The target is OVARIAN TUMOR DOMAIN-containing deubiquitinating enzyme 9-like, from the obscura group.

Target sequence: MQMEMLKIQGLLVPHYVVPIKGDGSCLFRALSFLMFNSQEQAPLVRRQIVQLVASDWHTFRTLSHDEYGNNYRSSANYLEEMSQPFCYGGYCELIAAARIYNFRFEVFRSGEMYADAGNHGRPVRRMRFTQDLSSGHFDAYVPK

Starting minibinder sequence: MTKAELKSAVHMLIKKEKENDGEFLRENPEMKGSFTKEDAIKAGLYFFKGKDEDKIREAASKFSDDDLENIRELL

Predicted complex (target, then binder):
């Protein structure tokens, strides 16, 4: 299991990388691992997130993006498209996850915090974000 | 860098700046009235600490007028 150092509050803190299957569900698989200790609940995680986003569309509309980087035109359009198992999730879905699970999610890129969602003081779960030529990929972190 | 990645970075920056009364938004008050592709580049460079300028400019070049107005509405 690969180990990486994360910069947290000025300190380097070792974490193990938990590899996540590299498909369109990688955010939801990473969240499934962090919440349920298994990637296999990714369809449940996706359904919960997508339903919250669609139900609170005014909050999430401008954060939501299709594969071309455009906002979805309506909550119904979002729900139809984002329910598909190979549709990538991003920052919009991470914020929704923090609301659903009442956790704080911290995303690191190259060992430094890249994004976060959720309230300080809540239990923290950490993810690894790597960029490539076509899209980003999420893996999970577990503290050493 | 994709258009979606830059849009997300700009959204994250604006959120943190508003929550913390940040210096970036204080020094760029005109963005509340109009948000341009050049503003998106400026925000992206601030978020990425001056790195990846060519990738940021390429991603910003793909912003539509709707993309820019949606960001302005967050300000």
């Amino acid at each position: 299991m690969q180990m990486e150092m994360l910069k947290i509050q000025g300190l380097l803190v070792p974490h193990y990388v938990v590899p996540i299957k590299g498909d369109g569900s990688c955010l939801f698989r990473a969240l499934s691992f962090l919440m349920f200790n298994s990637q296999e609940q990714a369809p449940l995680v996706r359904r919960q997130i997508v339903q919250l986003v669609a139900s609170d569309w005014h909050t999430f509309r401008t954060l939501s993006h299709d594969e071309y980087g455009n906002n979805y035109r309506s909550s119904a359009n979002y729900l139809e498209e984002m329910s598909q198992p190979f549709c990538y999730g991003g920052y919009c879905e991470l914020i929704a996850a923090a609301r659903i699970y009442n956790f704080r999610f911290e995303v690191f890129r190259s060992g430094e915090m890249y994004a976060d969602a959720g309230n300080h003081g809540r239990p923290v779960r950490r993810m690894r974000f790597t960029q490539d030529l076509s899209s980003g990929h999420f893996d999970a972190y577990v503290p050493k | 860098m994709t258009k979606a990645e830059l849009k997300s970075a700009v959204h994250m920056l604006i959120k943190k700046e508003k929550e913390n009364d940040g210096e970036f938004l204080r020094e760029n008050p005109e963005m509340k009235g109009s948000f341009t592709k050049e503003d998106a580049i400026k925000a992206g460079l601030y978020f990425f600490k001056g790195k990846d300028e060519d990738k940021i400019r390429e991603a910003a070049s793909k912003f539509s007028d709707d993309d820019l107005e949606n960001i302005r509405e967050l300000l």

All structures and binding outcomes described here come from computation, and none has been measured.

What happens with K to I at position 7 and F to I at position 47? In the starting design, our baseline, binder K7 lies against target H65 and hydrogen-bonds to the G69 backbone, while binder F47 rests on target Y114.

Prediction: The swaps are expected to reduce affinity, and no reliable bound arrangement emerges. Isoleucine has neither lysine's hydrogen-bonding tip nor phenylalanine's ring, so either loss could matter.

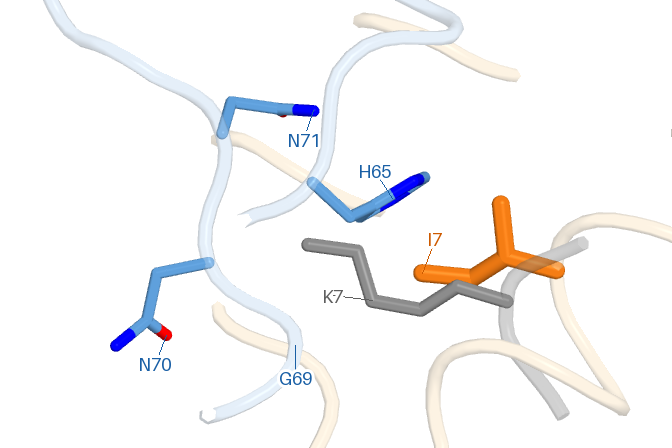
K to I at position 7, with the old side chain gray, the new one orange and target H65, G69, N70 and N71 blue. Throughout, dashed lines are the polar contacts of just the one model drawn; the text counts only contacts that most of the models share.

How does the binder fare with T to Y at position 2 and E to T at position 5? Its loop residue T2 grazes target S134, and its E5, in helix 1, has no consistent partner.

Prediction: This candidate is a poorer predicted binder. Its placement on the target is uncertain, and the sparse original contacts do not explain why.

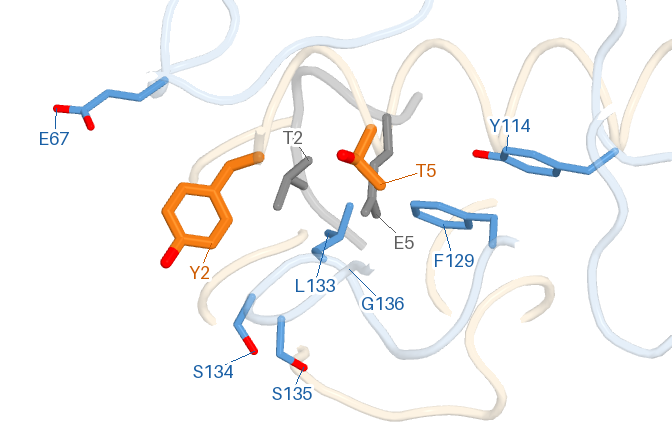
T to Y at position 2 and E to T at position 5, with target residues including F129, L133 and S134.

What about E to L at position 5 with F to W at position 47? Binder E5 makes no lasting contact, while F47, in the binder's helix 4, leans on target Y114.

Prediction: The pair is predicted to destabilize the complex, leaving no dependable model of the interface. Tryptophan may be too bulky beside target Y114, but the two effects cannot be separated.

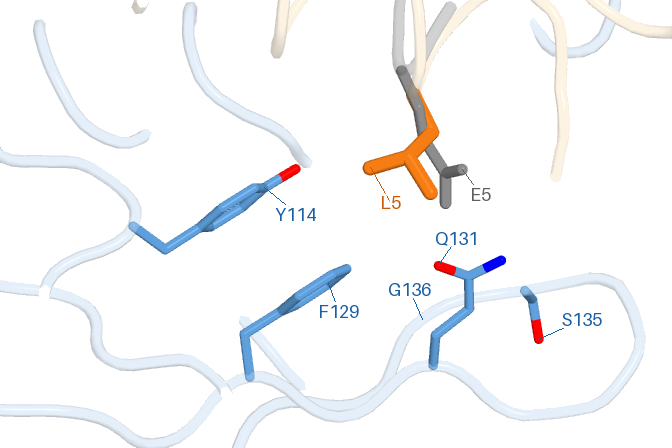
E to L at position 5, with target residues including Y114, F129 and Q131.

What follows from two loop swaps, K to P at position 49 and K to L at position 51? Binder K49 only brushes target E112, and binder K51 has no regular contact.

Prediction: Reduced affinity is expected, and the binder cannot be placed with confidence. Proline might distort the loop, or removing two positive charges might lessen attraction to target E112.

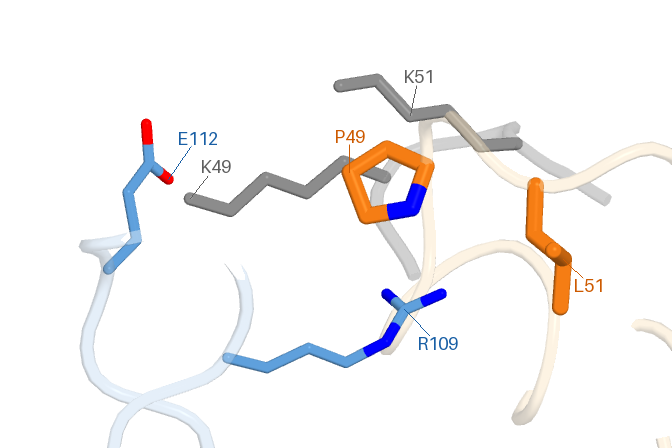
K to P at position 49 and K to L at position 51, overlaid on the baseline pose with target R109 and E112.

What comes of H to Y at position 11 and D to E at position 66? Binder H11, in helix 1, hydrogen-bonds to the target's T62 backbone and sits against T62 and L63. Binder D66, in helix 6, has no steady partner.

Prediction: The swaps are predicted to stabilize the complex, and both enter the baseline. Binder Y11 keeps the histidine's contacts and also reaches target Y91. Binder E5 and S8 gain hydrogen bonds to target Q131 and H65, respectively, while binder A4 and K7 stop packing against H65. The larger ring plausibly covers this surface better, though neither swap is tested alone. Binder E66 still has no regular contact.

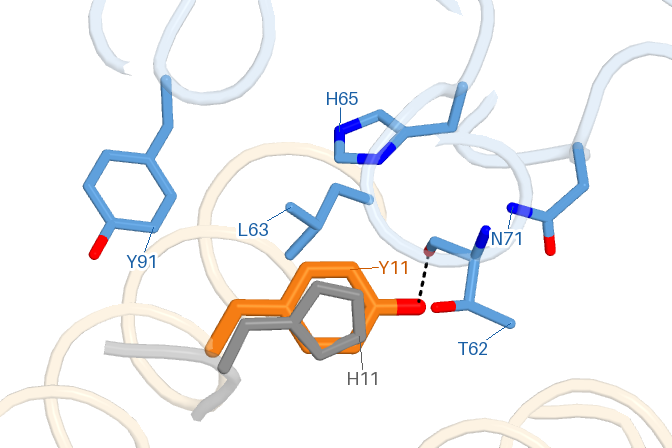
H to Y at position 11, with target residues including T62, L63 and Y91.

What does S to E at position 8 do? In the new baseline, binder S8, in helix 1, hydrogen-bonds to target H65.

Prediction: This swap is expected to enhance affinity greatly, and it is carried forward. Binder E8 keeps that bond, fits against target H65, G90 and Y91, and adds a hydrogen bond to the Y91 backbone. Glutamate's length probably lets its carboxylate reach a backbone amide that serine cannot.

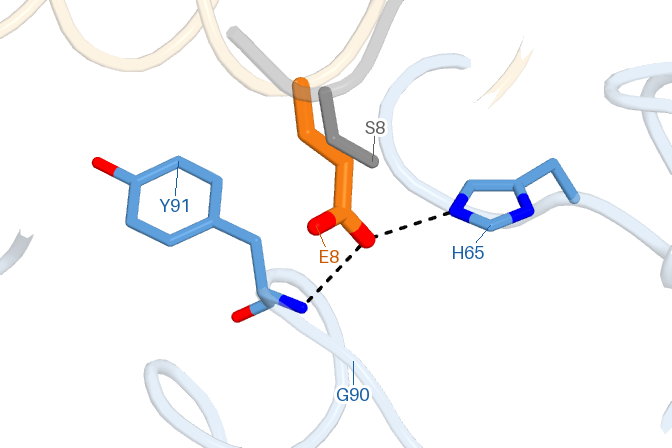
S to E at position 8, with target H65, G90 and Y91.

How do K to R at position 15 and F to N at position 47 compare with this baseline? Binder K15, in helix 1, skims target Y91, I95 and D116, and binder F47 meets target Y114.

Prediction: The candidate is a much poorer predicted binder. Its R15 stays at the margin of the interface, its N47 hardly reaches target Y114, and its F48 picks up target R109. Trading an aromatic ring for a small polar group is the likelier cause, although arginine may contribute.

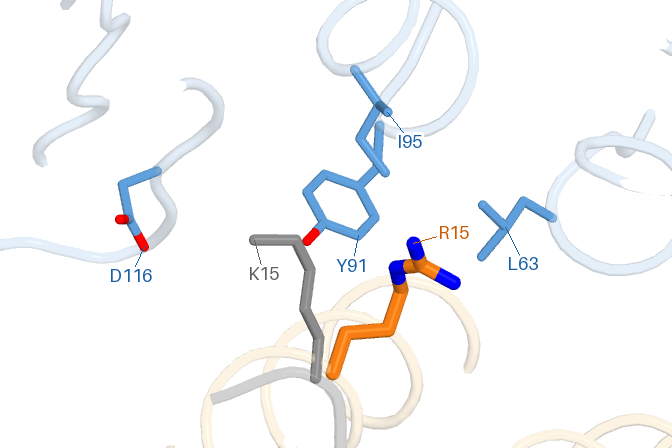
K to R at position 15, with target L63, Y91, I95 and D116.

What is the effect of E to Y at position 8? Binder E8 nestles against target H65, G90 and Y91, hydrogen-bonding to H65 and the Y91 backbone.

Prediction: Tyrosine is predicted to destabilize the complex severely, and no trustworthy binding mode is found. A rigid, bulky ring probably cannot fit where glutamate does or reproduce its hydrogen bonds.

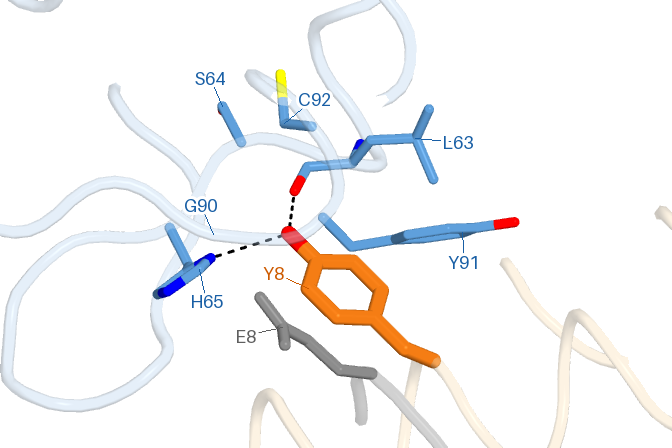
E to Y at position 8, with target residues including H65, G90 and Y91.

What if the swaps are E to T at position 8 and Y to M at position 11? Binder E8 bonds to target H65 and the Y91 backbone. Binder Y11 bonds to the target's T62 backbone and touches T62, L63 and Y91.

Prediction: Together they are expected to reduce affinity sharply. Binder T8 still bonds to target H65 and touches Y91, while binder M11 retains only target L63. Both hydrogen bonds to the target backbone disappear, which likely accounts for the drop, with each swap's share unknown.

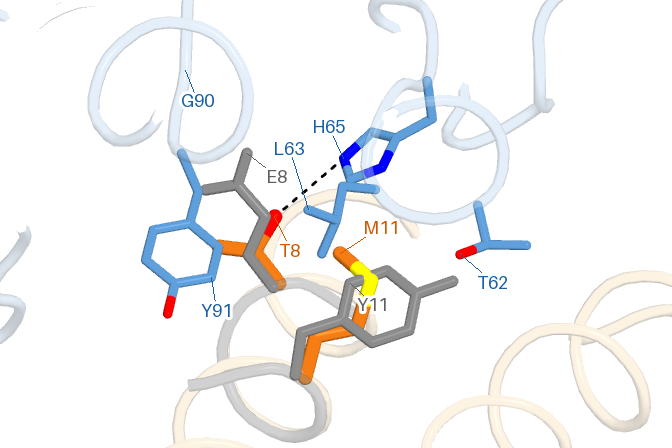
E to T at position 8 and Y to M at position 11, with target T62, L63, H65, G90 and Y91.

How does K to Q at position 3 play out? Binder K3, early in helix 1, lies along target G69 and hydrogen-bonds to target N70.

Prediction: A far poorer predicted binder results. Its Q3 loses that bond and just grazes target Y68 and G69, and the bond from binder E5 to target Q131 also goes. Lysine's reach and charged tip may hold this end of the helix against the target loop.

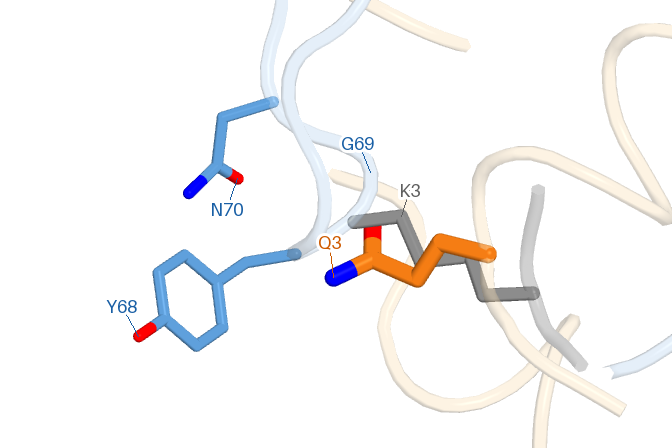
K to Q at position 3, with target Y68, G69 and N70.

What happens with A to Q at position 4 and E to L at position 5? In helix 1, binder A4 lightly touches target H65 and G69, while binder E5 contacts and hydrogen-bonds to target Q131.

Prediction: The pair is expected to enhance affinity and joins the baseline. Binder Q4 settles against target H65, and binder L5 against target F129 and Q131. Target H65 now bonds to binder K7 in place of E8, and binder F48 gains contact with target Y114. Leucine may suit the nonpolar ring of target F129, and glutamine may fill space that alanine leaves open, but neither is isolated. The same leucine appeared earlier with W47 in a poorer predicted binder, which casts suspicion on the tryptophan, although the baseline differed.

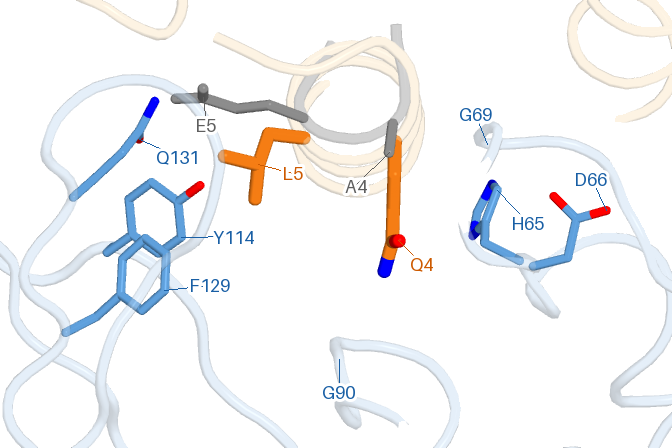
A to Q at position 4 and E to L at position 5, with target residues including H65, F129 and Q131.

What about Q to A at position 4 together with N to D at position 70? Binder Q4 touches target H65. The binder's N70, in helix 6, rests on target T62 and hydrogen-bonds to target N71.

Prediction: These swaps are predicted to destabilize the complex. Both new residues keep those contacts, and binder D70 adds a salt bridge to target R61. However, target H65 switches from binder K7 back to E8, and binder D52 loses its salt bridge to target R109. Such shifts may outweigh the new charge pair.

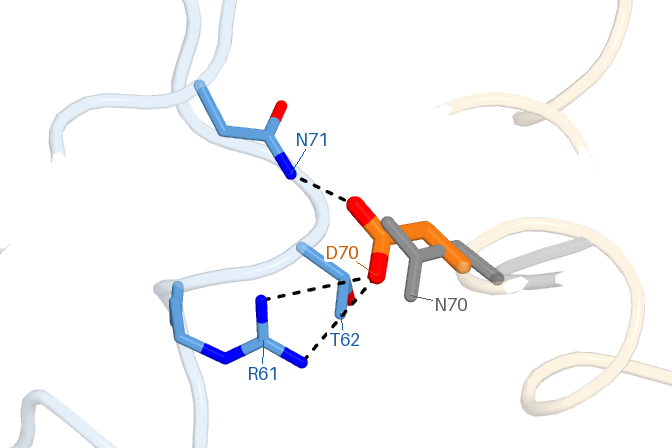
N to D at binder position 70, with target R61, T62 and N71.

What does T to L at position 2 bring? In the current baseline, binder T2 sits against target S134.

Prediction: Leucine makes this a poorer predicted binder. It finds no lasting partner, perhaps because a larger, nonpolar side chain is ill matched to a small polar neighbor.

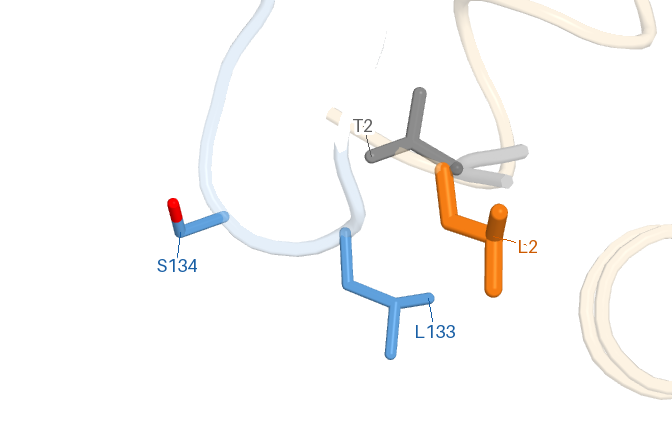
T to L at position 2, with target L133 and S134.

How does the complex respond to E to P at position 8 and F to Y at position 47? Binder E8 touches target Y91 and bonds to its backbone, and binder F47 lies on target Y114.

Prediction: The swaps are predicted to destabilize it strongly, and the bound position is unresolved. Proline cannot make glutamate's hydrogen bond and tends to break helices, so it is the main suspect, though a cost from tyrosine is not excluded.

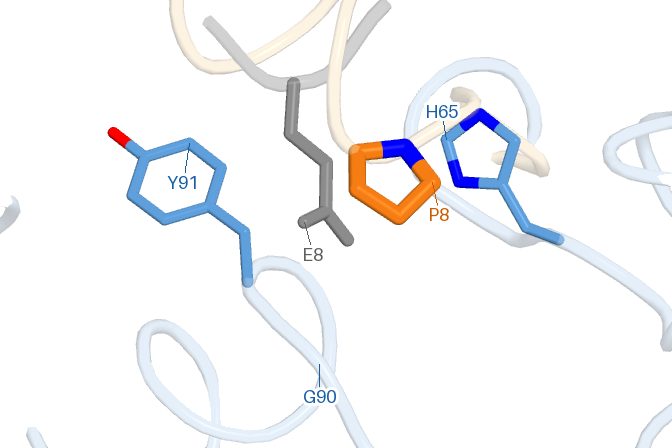
E to P at position 8, overlaid on the baseline pose with target H65, G90 and Y91.

What follows from T to D at position 2 and M to S at position 12? Binder T2 contacts target S134, while binder M12, in helix 1, lies across target Y91 and A115.

Prediction: The combination is expected to reduce affinity. Binder D2 moves to target L133, and binder S12 hydrogen-bonds to the target's Y114 backbone. Target D116 trades its salt bridge with binder K16 for one with K15, but binder K15 and E19 approach like charges on the target, and binder D52 parts from target R109. Lost nonpolar packing and a less favorable charge arrangement may both contribute.

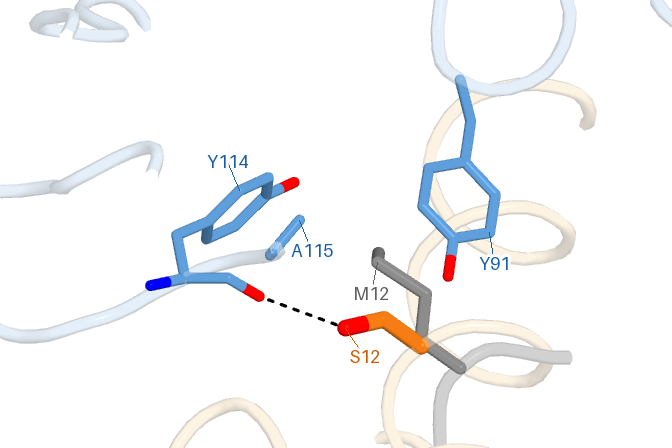
M to S at position 12, with target Y91, Y114 and A115.

What is the effect of M to G at position 1? The backbone of binder M1 hydrogen-bonds to the backbone of target L133.

Prediction: The candidate is a poorer predicted binder. Its G1 only skims target L133 and S134, and the salt bridge from binder K16 to target D116 is lost. Glycine's flexibility may loosen the chain end, which would explain how a side-chain swap removes a backbone bond.

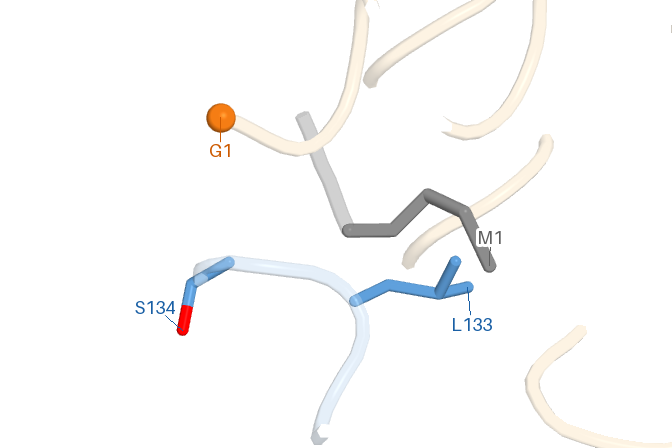
M to G at position 1, with the baseline binder overlaid on the new pose beside target L133 and S134.

What comes of K to D at position 3? Binder K3 runs along target G69 and hydrogen-bonds to target N70.

Prediction: Aspartate is expected to reduce affinity greatly, and no convincing placement emerges. As with glutamine here, the loss of a long, positively charged side chain is a plausible reason.

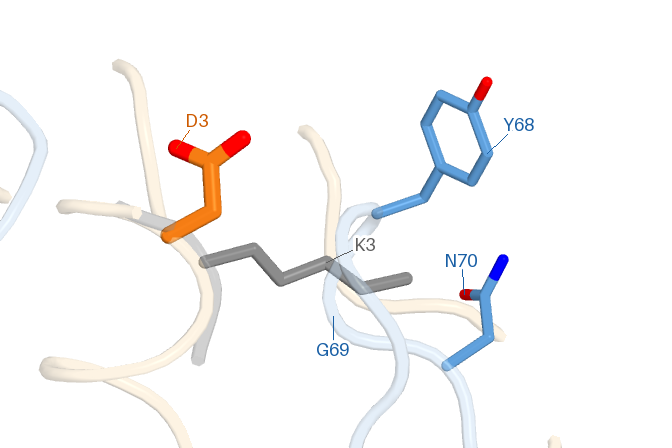
K to D at position 3, overlaid on the baseline pose with target Y68, G69 and N70.

The best design overall carries A to Q at position 4, E to L at position 5, S to E at position 8, H to Y at position 11 and D to E at position 66. It is a far better predicted binder than the start, with a confidently modelled interface.

Final sequence: MTKQLLKEAVYMLIKKEKENDGEFLRENPEMKGSFTKEDAIKAGLYFFKGKDEDKIREAASKFSDEDLENIRELL

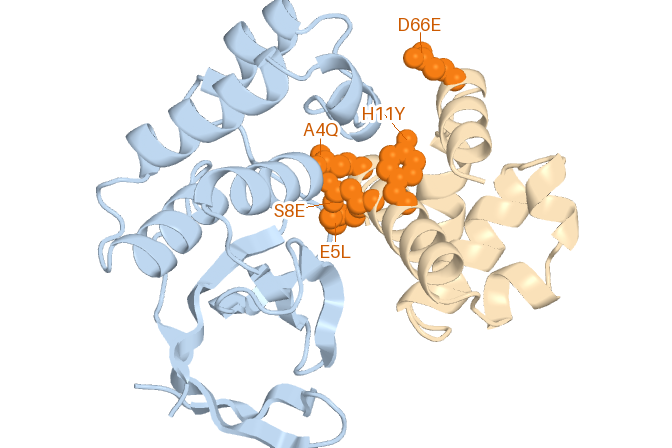
The whole final complex, with the target pale blue, the binder pale orange and side chains that differ from the start as orange spheres.

The predictions favor a binder whose helix 1 carries most of the interface. The clearest preferences are glutamate at position 8, reaching the target's Y91 backbone, and lysine at position 3, reaching target N70. Single swaps also support keeping binder M1 and T2 beside target L133 and S134. Paired swaps point less firmly to glutamine at 4 and lysine at 7 by target H65, leucine at 5 by target F129, tyrosine at 11 by target T62 and L63, and methionine at 12 over target Y91 and A115.

Beyond that helix, they favor keeping phenylalanine at 47 against target Y114, although it is never changed alone. The final model also pairs binder K16, K49, D52 and E66 with target D116, E112, R109 and R61, respectively, but an added salt bridge does not guarantee a better predicted binder. The predictions argue against shorter neutral or acidic residues at 3, a bulky ring or proline at 8, and small polar replacements for the nonpolar side chains at 12 and 47.